The starting design was a helical minibinder of 92 residues, directed against a HIRAN domain-containing protein from Alphaproteobacteria.

Target sequence: MAGDKRFAKDRHRPDGKWVQATTMQNVVSVQHRKPEAQAFADAARKAEKKGLQYGVQLEHQPNNPHDPNAIAVYGISEKKGLFSKSVAEWHIGYLESELAAELVSDLISKNIQIAAELHSIYESDSGFLDFNIIVLAPPGHSESARRKSKQ

Starting sequence: DSESERERYEEFRREMRREERDRDRDRNGERARESENSPYTRLAYILQRLLPALRQARRAAAREPRPEYEELIAFLVEQILEVWAEMAALAQ

Folding the sequences together gives this model.
Amino acid sequence: MAGDKRFAKDRHRPDGKWVQATTMQNVVSVQHRKPEAQAFADAARKAEKKGLQYGVQLEHQPNNPHDPNAIAVYGISEKKGLFSKSVAEWHIGYLESELAAELVSDLISKNIQIAAELHSIYESDSGFLDFNIIVLAPPGHSESARRKSKQ
Amino acid sequence: DSESERERYEEFRREMRREERDRDRDRNGERARESENSPYTRLAYILQRLLPALRQARRAAAREPRPEYEELIAFLVEQILEVWAEMAALAQ
Repeated sequence: MAGDKRFAKDRHRPDGKWVQATTMQNVVSVQHRKPEAQAFADAARKAEKKGLQYGVQLEHQPNNPHDPNAIAVYGISEKKGLFSKSVAEWHIGYLESELAAELVSDLISKNIQIAAELHSIYESDSGFLDFNIIVLAPPGHSESARRKSKQ
Repeated sequence: DSESERERYEEFRREMRREERDRDRDRNGERARESENSPYTRLAYILQRLLPALRQARRAAAREPRPEYEELIAFLVEQILEVWAEMAALAQ
């Protein structure tokens, strides 16, 4: 019942150069990009079944005319064809605007690299689609460390 | 019955956020987990540079198709696939 709508649960990141810069975050504007979001969900489901790689990647868009802090979320998937593999990507949505502004101010503007871990994909019987991610940053830039430095 | 489905999903979301807050508190303590300079971590770092490069190359090719862009795209795809294969092997 609940489990059959969730398939990318708890994607494990390796220990090492990453700490959680945020708690779990919902990708916003998915409904405005539904064909691409659906294509990524379908590709991710296939990749999960075939043991292929898939995930998410962030892109800061300083030239976005609506928001210079905009951070786009791309779904990325390995695909296997008859004779070769390929890499596909889809623009599935954005980080929430207040969070994006914080990450630009705290990290991106200071040339501190960020990444994202795909936490879960939820797809309901009615076609509702949602993506949850965790933003990652290098050691020393966790959410709690940044909160403390601003006190 | 989409109303019932949304309420069930919202309850699921609340539970996940609660679980994540507890995990975040544990992981985001005063010091991050000690970093290892492992091959897997280095490969993951390299991947975060290759994916944006591929995106930009595809955008360039979409604006003006040229053999040089197609060759760059093929090269970047091969590099990403090789990195993913190596990461998968290390995860076993």

The binder's first helix lay across target Tyr122, Phe128 and Met24, its third made polar contacts around target Gln57 and Glu59, and its fourth covered target Val87. All structures and binding outcomes were estimated computationally, and none was measured. Each candidate was made from, and compared with, the best design so far, termed the template.

The first candidate changed binder Arg27, which hydrogen-bonded to target Gln20 near the like-charged target Arg13, to His. The predicted effect on binding was neutral, and the template stayed. Histidine bonded to that arginine instead, perhaps trading one modest interaction for another.

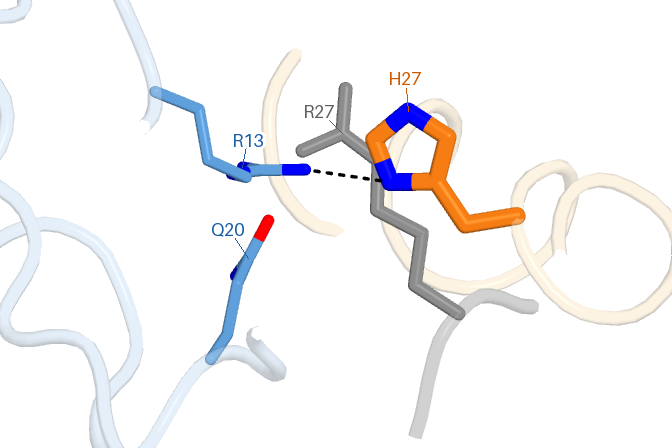
Arg27 to His, with the old side chain in gray, the new one in orange, and target Arg13 and Gln20 in blue. Throughout, dashed lines are the polar contacts of just the one model drawn; the text counts only contacts that most of the models share.

Binder Asp24, which hydrogen-bonded to target Gln20 and touched Thr23, was changed to Ala. Applied to the template, this was predicted to favor binding, and it was carried forward. Alanine only grazed target Gln20, so the gain may reflect avoiding the cost of partly burying a carboxylate.

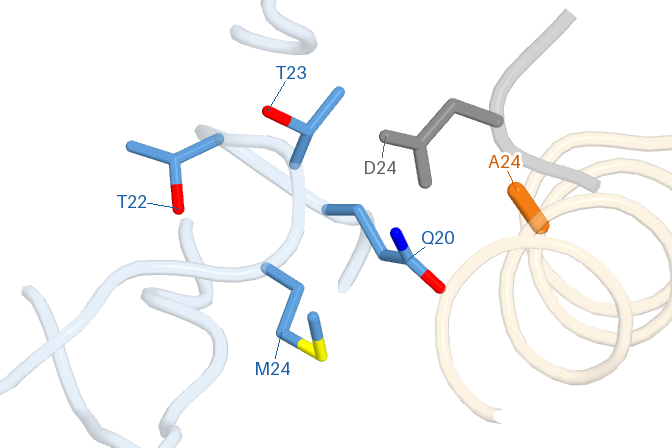
Asp24 to Ala, beside target Gln20, Thr23 and Met24.

Binder Ser35, in marginal contact with target Gly16, became Asn. Modelled with the target, this candidate seemed no different as a binder and was set aside. Asparagine found no lasting partner, consistent with a peripheral position.

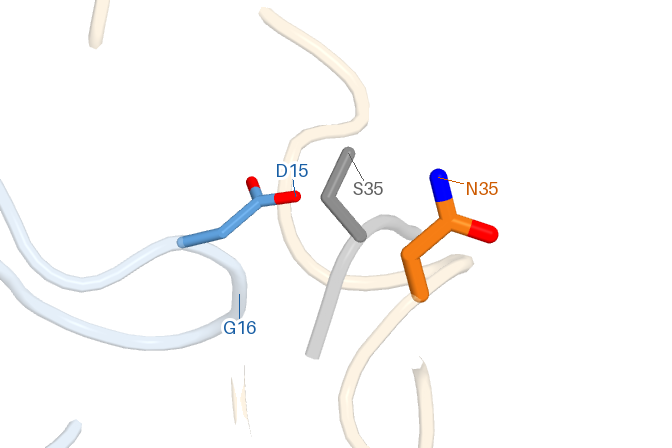
Ser35 to Asn, near target Asp15 and Gly16.

The next candidate combined Ala24 to Thr, Arg55 to Ser and Leu81 to Asn. Binder Ala24 had grazed target Gln20, Arg55 had formed salt bridges with target Glu59 and Glu89, and Leu81 had rested on target Glu78, Lys85 and Val87. The target was predicted to be bound far worse than by the template. No reliable pose emerged; lost charge pairing and lost nonpolar packing were both plausible causes.

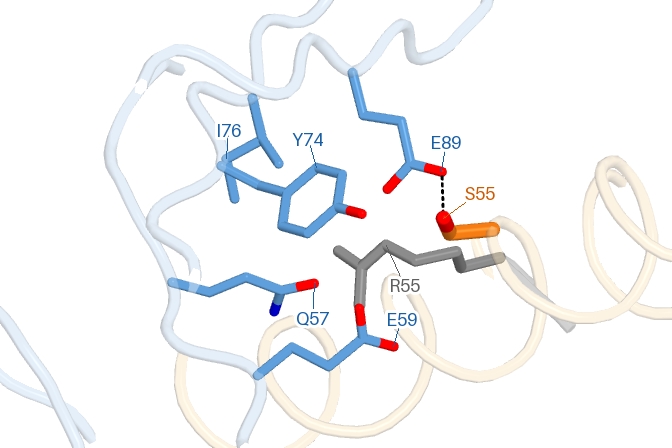
Arg55 to Ser, with target Gln57, Glu59, Tyr74 and Glu89.

Binder Trp84, which spanned target Gln53, Ile76, Ser77, Glu78 and Val87, was changed to Phe. In the calculations this appeared neutral, and tryptophan was retained. Phenylalanine still reached target Gln53 and Glu78, suggesting that a smaller ring sufficed.

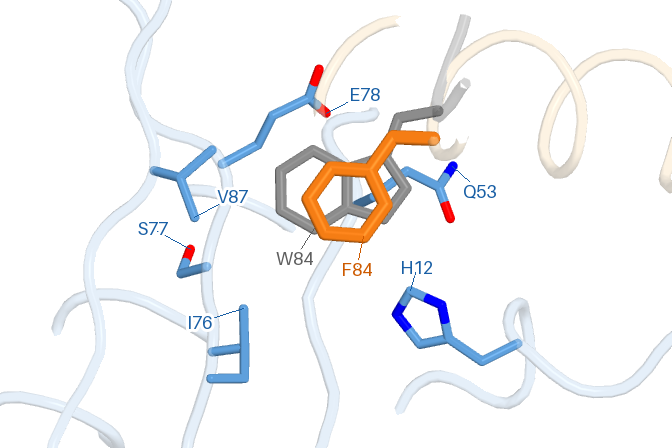
Trp84 to Phe, among target Gln53, Ile76, Glu78 and Val87.

Trp84 to Phe was then paired with Gln48 to Met, at a third-helix position touching target Ala115. A large predicted impairment followed. Methionine kept that contact and added target Trp18, which did not explain the loss. Since Phe84 alone had been tolerated, the result implicated Met48, by itself or in combination.

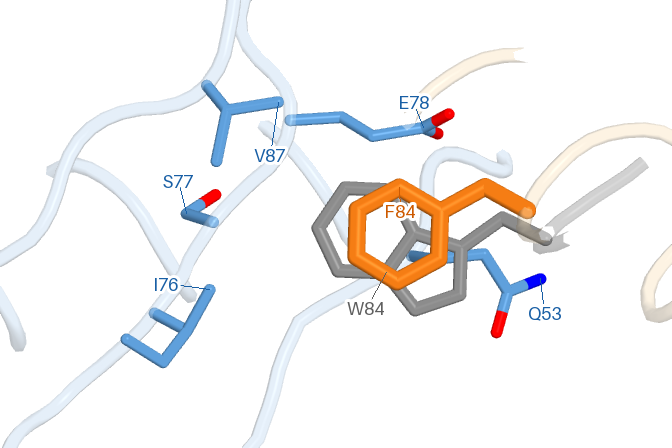
Trp84 to Phe in the paired candidate, with target Gln53, Ile76 and Glu78.

Phe12 to Val was combined with Pro52 to Ala. The phenylalanine had lain against target Arg6, Ser120 and Tyr122, and the proline against target Gln57. The pair was computed to stabilize binding and became the template. Valine touched only target Ala2, and alanine scarcely reached Gln57. Removing a proline from the third helix may have outweighed the reduced packing, although neither change was tested alone.

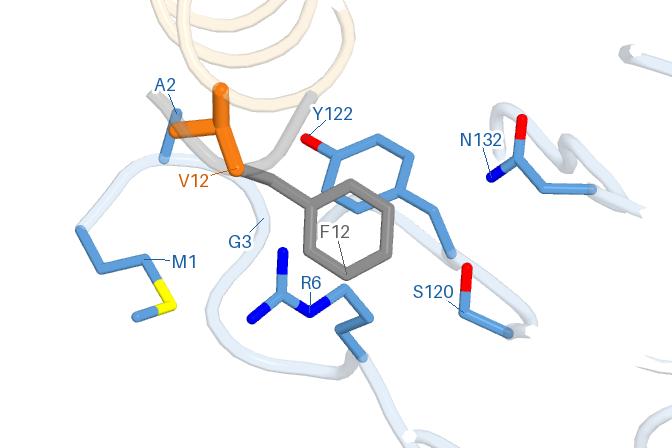
Phe12 to Val, with target Ala2, Arg6, Ser120 and Tyr122.

Binder Val77, seated on target Ser86 and Val87, became Tyr. On the new template, this disfavored predicted binding. Tyrosine had the same partners, so the contacts offered no clear reason, though its bulk may have fitted poorly.

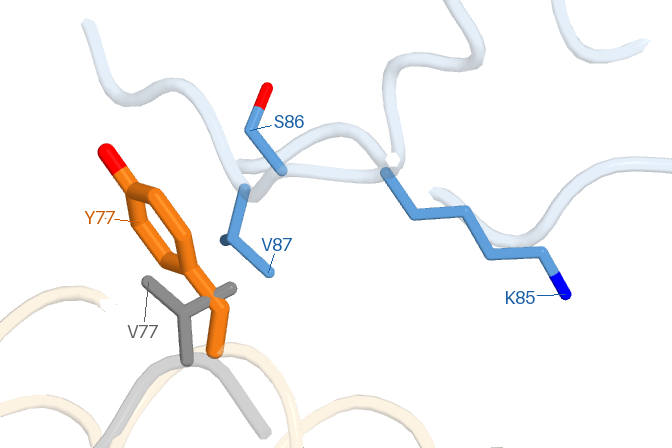
Val77 to Tyr, against target Lys85, Ser86 and Val87.

Another candidate carried Ser2 to Leu, Leu51 to Phe and Leu81 to His. The serine had brushed target Ser126, binder Leu51 had met target Gln57, and binder Leu81 had met target Glu78 and Lys85. As modelled, it seemed a much weaker binder. Leu2 had no stable partner, whereas the phenylalanine added target Ile76 and Val87 and the histidine hydrogen-bonded to target Glu78. Crowding at position 51 or polarity at 81 could have been responsible.

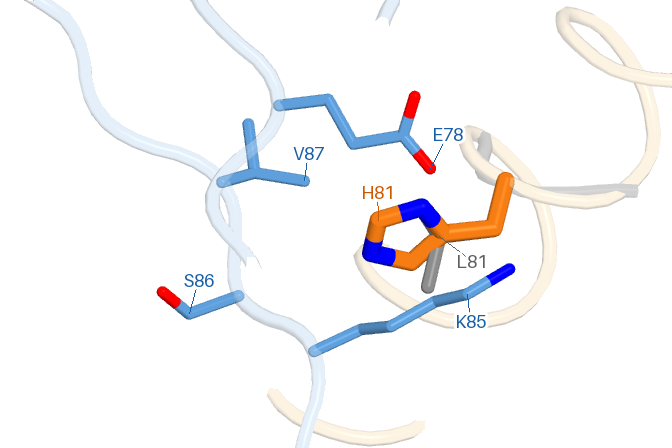
Leu81 to His, with target Glu78, Lys85 and Val87.

Asp1 to Met, Val12 to Phe and Glu20 to Ala were made together. The aspartate had lacked a steady partner, the valine had touched target Ala2, and the glutamate had hydrogen-bonded to target His119 and contacted Met24 and Ile134, near the acidic Asp10. The target was now expected to be bound better, and this candidate became the template. Methionine reached target Phe128, the restored phenylalanine covered target Arg6 and Ser120 through Tyr122, and alanine kept target Met24. Added nonpolar packing and relief of charge repulsion may both have contributed.

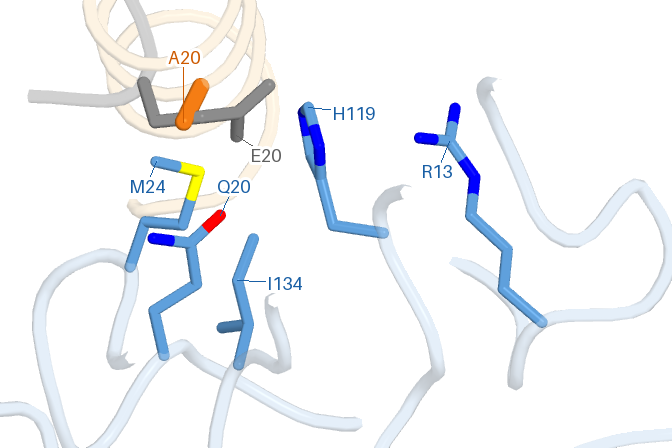
Glu20 to Ala, beside target Met24, His119 and Ile134.

Binder Arg23, which paired with target Glu117 while lying against target Arg13, was changed to Glu. The reversal appeared neutral in the predictions and was not kept. Glutamate formed a salt bridge with target Arg11 but sat near Glu117, so either charge seemingly met both attraction and repulsion.

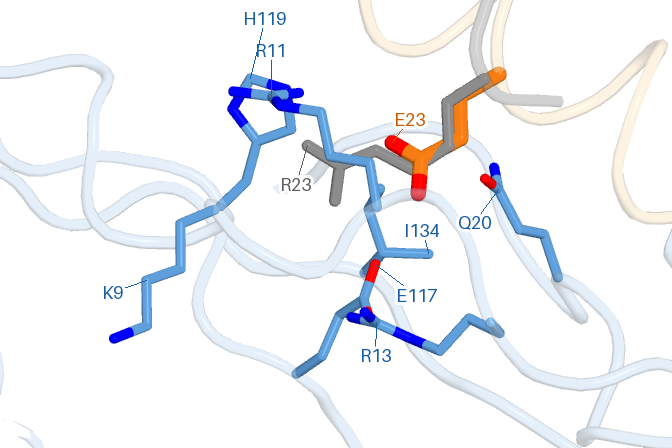
Arg23 to Glu, among target Arg11, Arg13 and Glu117.

The binder was next altered by Arg17 to Gln and Arg58 to Lys. These arginines had respectively touched target Met24 and hydrogen-bonded to the backbone of target Val87. No net effect was predicted, and the template stood. Both replacements preserved those contacts, which probably explained the tolerance.

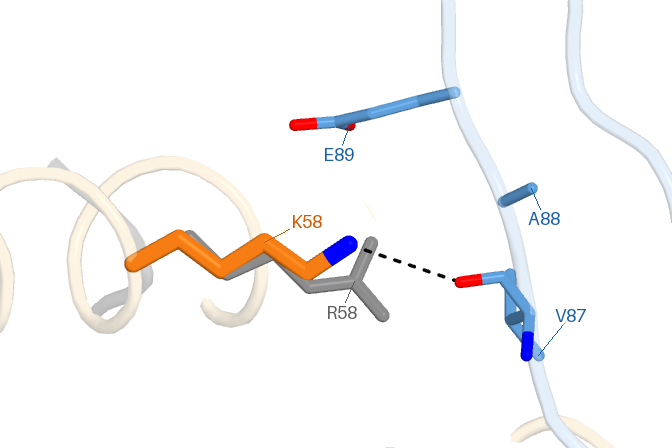
Arg58 to Lys, with target Val87, Ala88 and Glu89.

Binder Leu54, which leaned on target Val87, became Glu. The computed verdict was destabilizing for binding. Glutamate gave up that contact and lay near target Glu89, apparently replacing hydrophobic packing with repulsion.

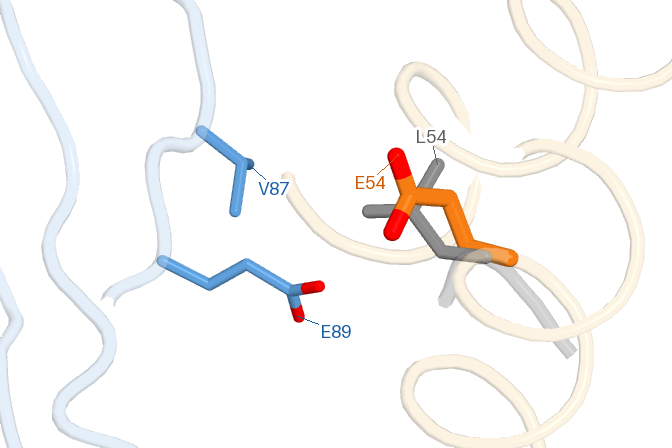
Leu54 to Glu, near target Val87 and Glu89.

Arg23 to Asp was combined with Trp84 to Asn, replacing the partner of target Glu117 and the ring over target Gln53, Ile76, Glu78 and Val87. Together they were predicted to disfavor binding. Aspartate paired with target Arg11 and Arg13, while asparagine hydrogen-bonded to target Glu78 and still touched Gln53. Because an acid at 23 and a smaller ring at 84 had each been tolerated, losing the aromatic ring altogether was the likelier cause.

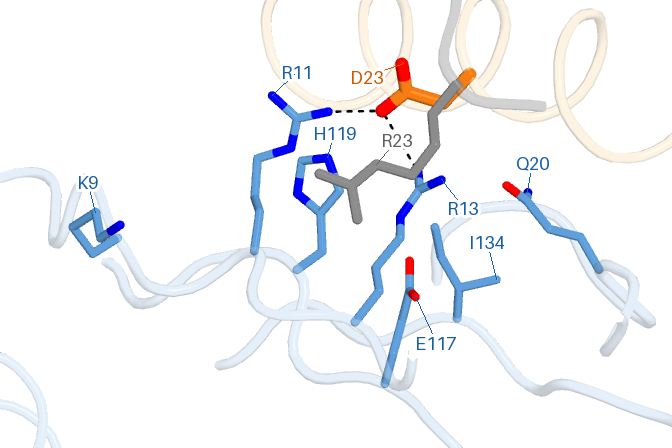
Arg23 to Asp, with target Arg11, Arg13 and Glu117.

Arg23 to Ser, again replacing the partner of target Glu117, accompanied Tyr40 to Asp, where the ring had covered target Arg13, Pro14 and Asp15. In the modelled complex, this seemed a weaker binder. Neither new side chain held a contact, so either loss could have mattered.

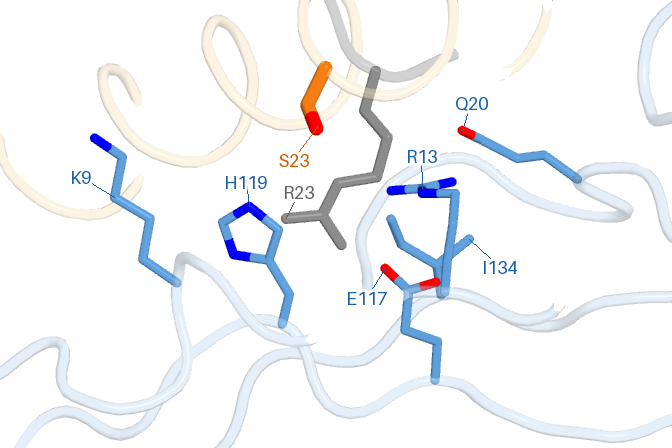
Arg23 to Ser, with target Arg13, Gln20 and Glu117.

Met1 to Ile was paired with Tyr45 to Ser. The methionine had touched target Phe128, and the tyrosine target Trp18, Gln113 and Pro138. The target was predicted to be bound about as well as by the template, which was retained. Isoleucine hardly reached target Phe128, but serine hydrogen-bonded to target Gln113, possibly offsetting the lost packing.

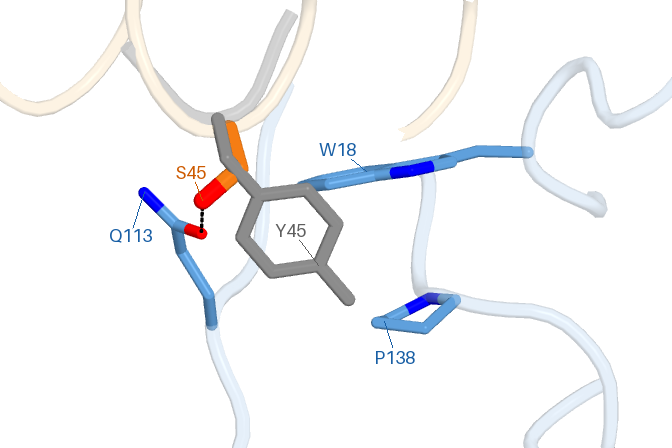
Tyr45 to Ser, beside target Trp18, Gln113 and Pro138.

In the first helix, Tyr9 to Phe was combined with Met16 to Phe. The tyrosine had contacted target Tyr122 and Phe128 and hydrogen-bonded to Asp130, while the methionine had rested on target Met24, His119 and Ser120. The pair appeared to compromise modelled binding. The pose shifted, and neither phenylalanine kept a steady contact. The missing hydroxyl, the rigid ring at 16, or both may have unseated the helix.

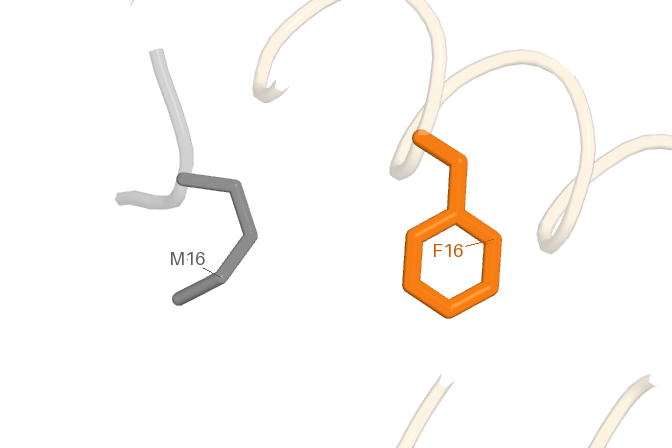
Met16 to Phe, with the old binder laid onto the new pose and no target residue near enough to draw.

Arg8 to Met, Met16 to Arg and Ala20 to Pro were introduced together. Binder Arg8 had paired with target Asp4 and touched target Met1, and the other two had shared target Met24. The predicted consequence was impaired binding. In a shifted pose, the new methionine kept only target Met1, the arginine kept only target Met24, and proline lost contact. Proline may have distorted the helix, but its effect could not be separated from the others.

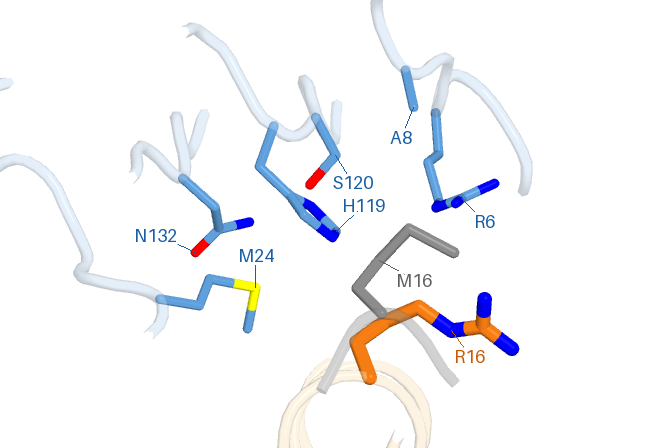
Met16 to Arg, with target Arg6, Met24, His119 and Ser120.

The best design overall was the template carrying Asp1 to Met, Glu20 to Ala, Asp24 to Ala and Pro52 to Ala, with Phe12 restored. It was predicted to bind far better than the start, through a confidently modelled interface.

Final sequence: MSESERERYEEFRREMRREARDRARDRNGERARESENSPYTRLAYILQRLLAALRQARRAAAREPRPEYEELIAFLVEQILEVWAEMAALAQ

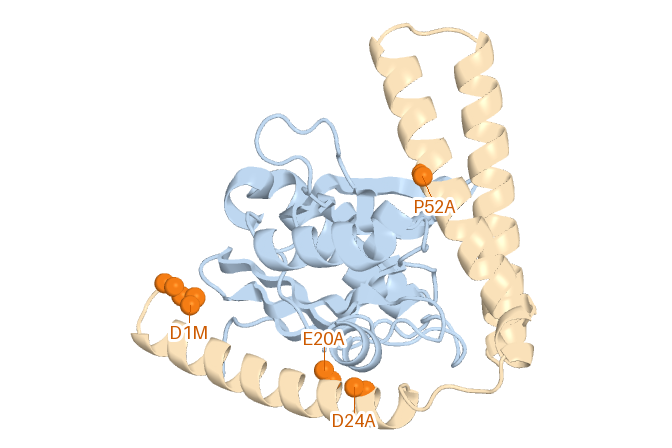
The final complex, with the target in pale blue, the binder in pale orange and side chains that differ from the start as orange spheres.

Taken together, the predictions favored a first helix presenting Tyr9, Phe12 and Met16 to the target surface around Tyr122 and Met24, with small, uncharged residues at binder positions 20 and 24. Around target Val87 they favored aliphatic side chains at binder positions 54, 77 and 81 and an aromatic ring at 84. In the third helix, the preferred design held Tyr40, a polar Gln48, a helix-compatible Ala52, and Arg55 to meet target Glu59 and Glu89. Many of these preferences were inferred from combined changes, while binder positions 17, 23, 27, 35, 45 and 58 each tolerated a substitution. The predictions argued against acids beside target carboxylates without a compensating partner, against excess bulk at 77 and, less directly, against proline within the contacting helices and polar residues at 81.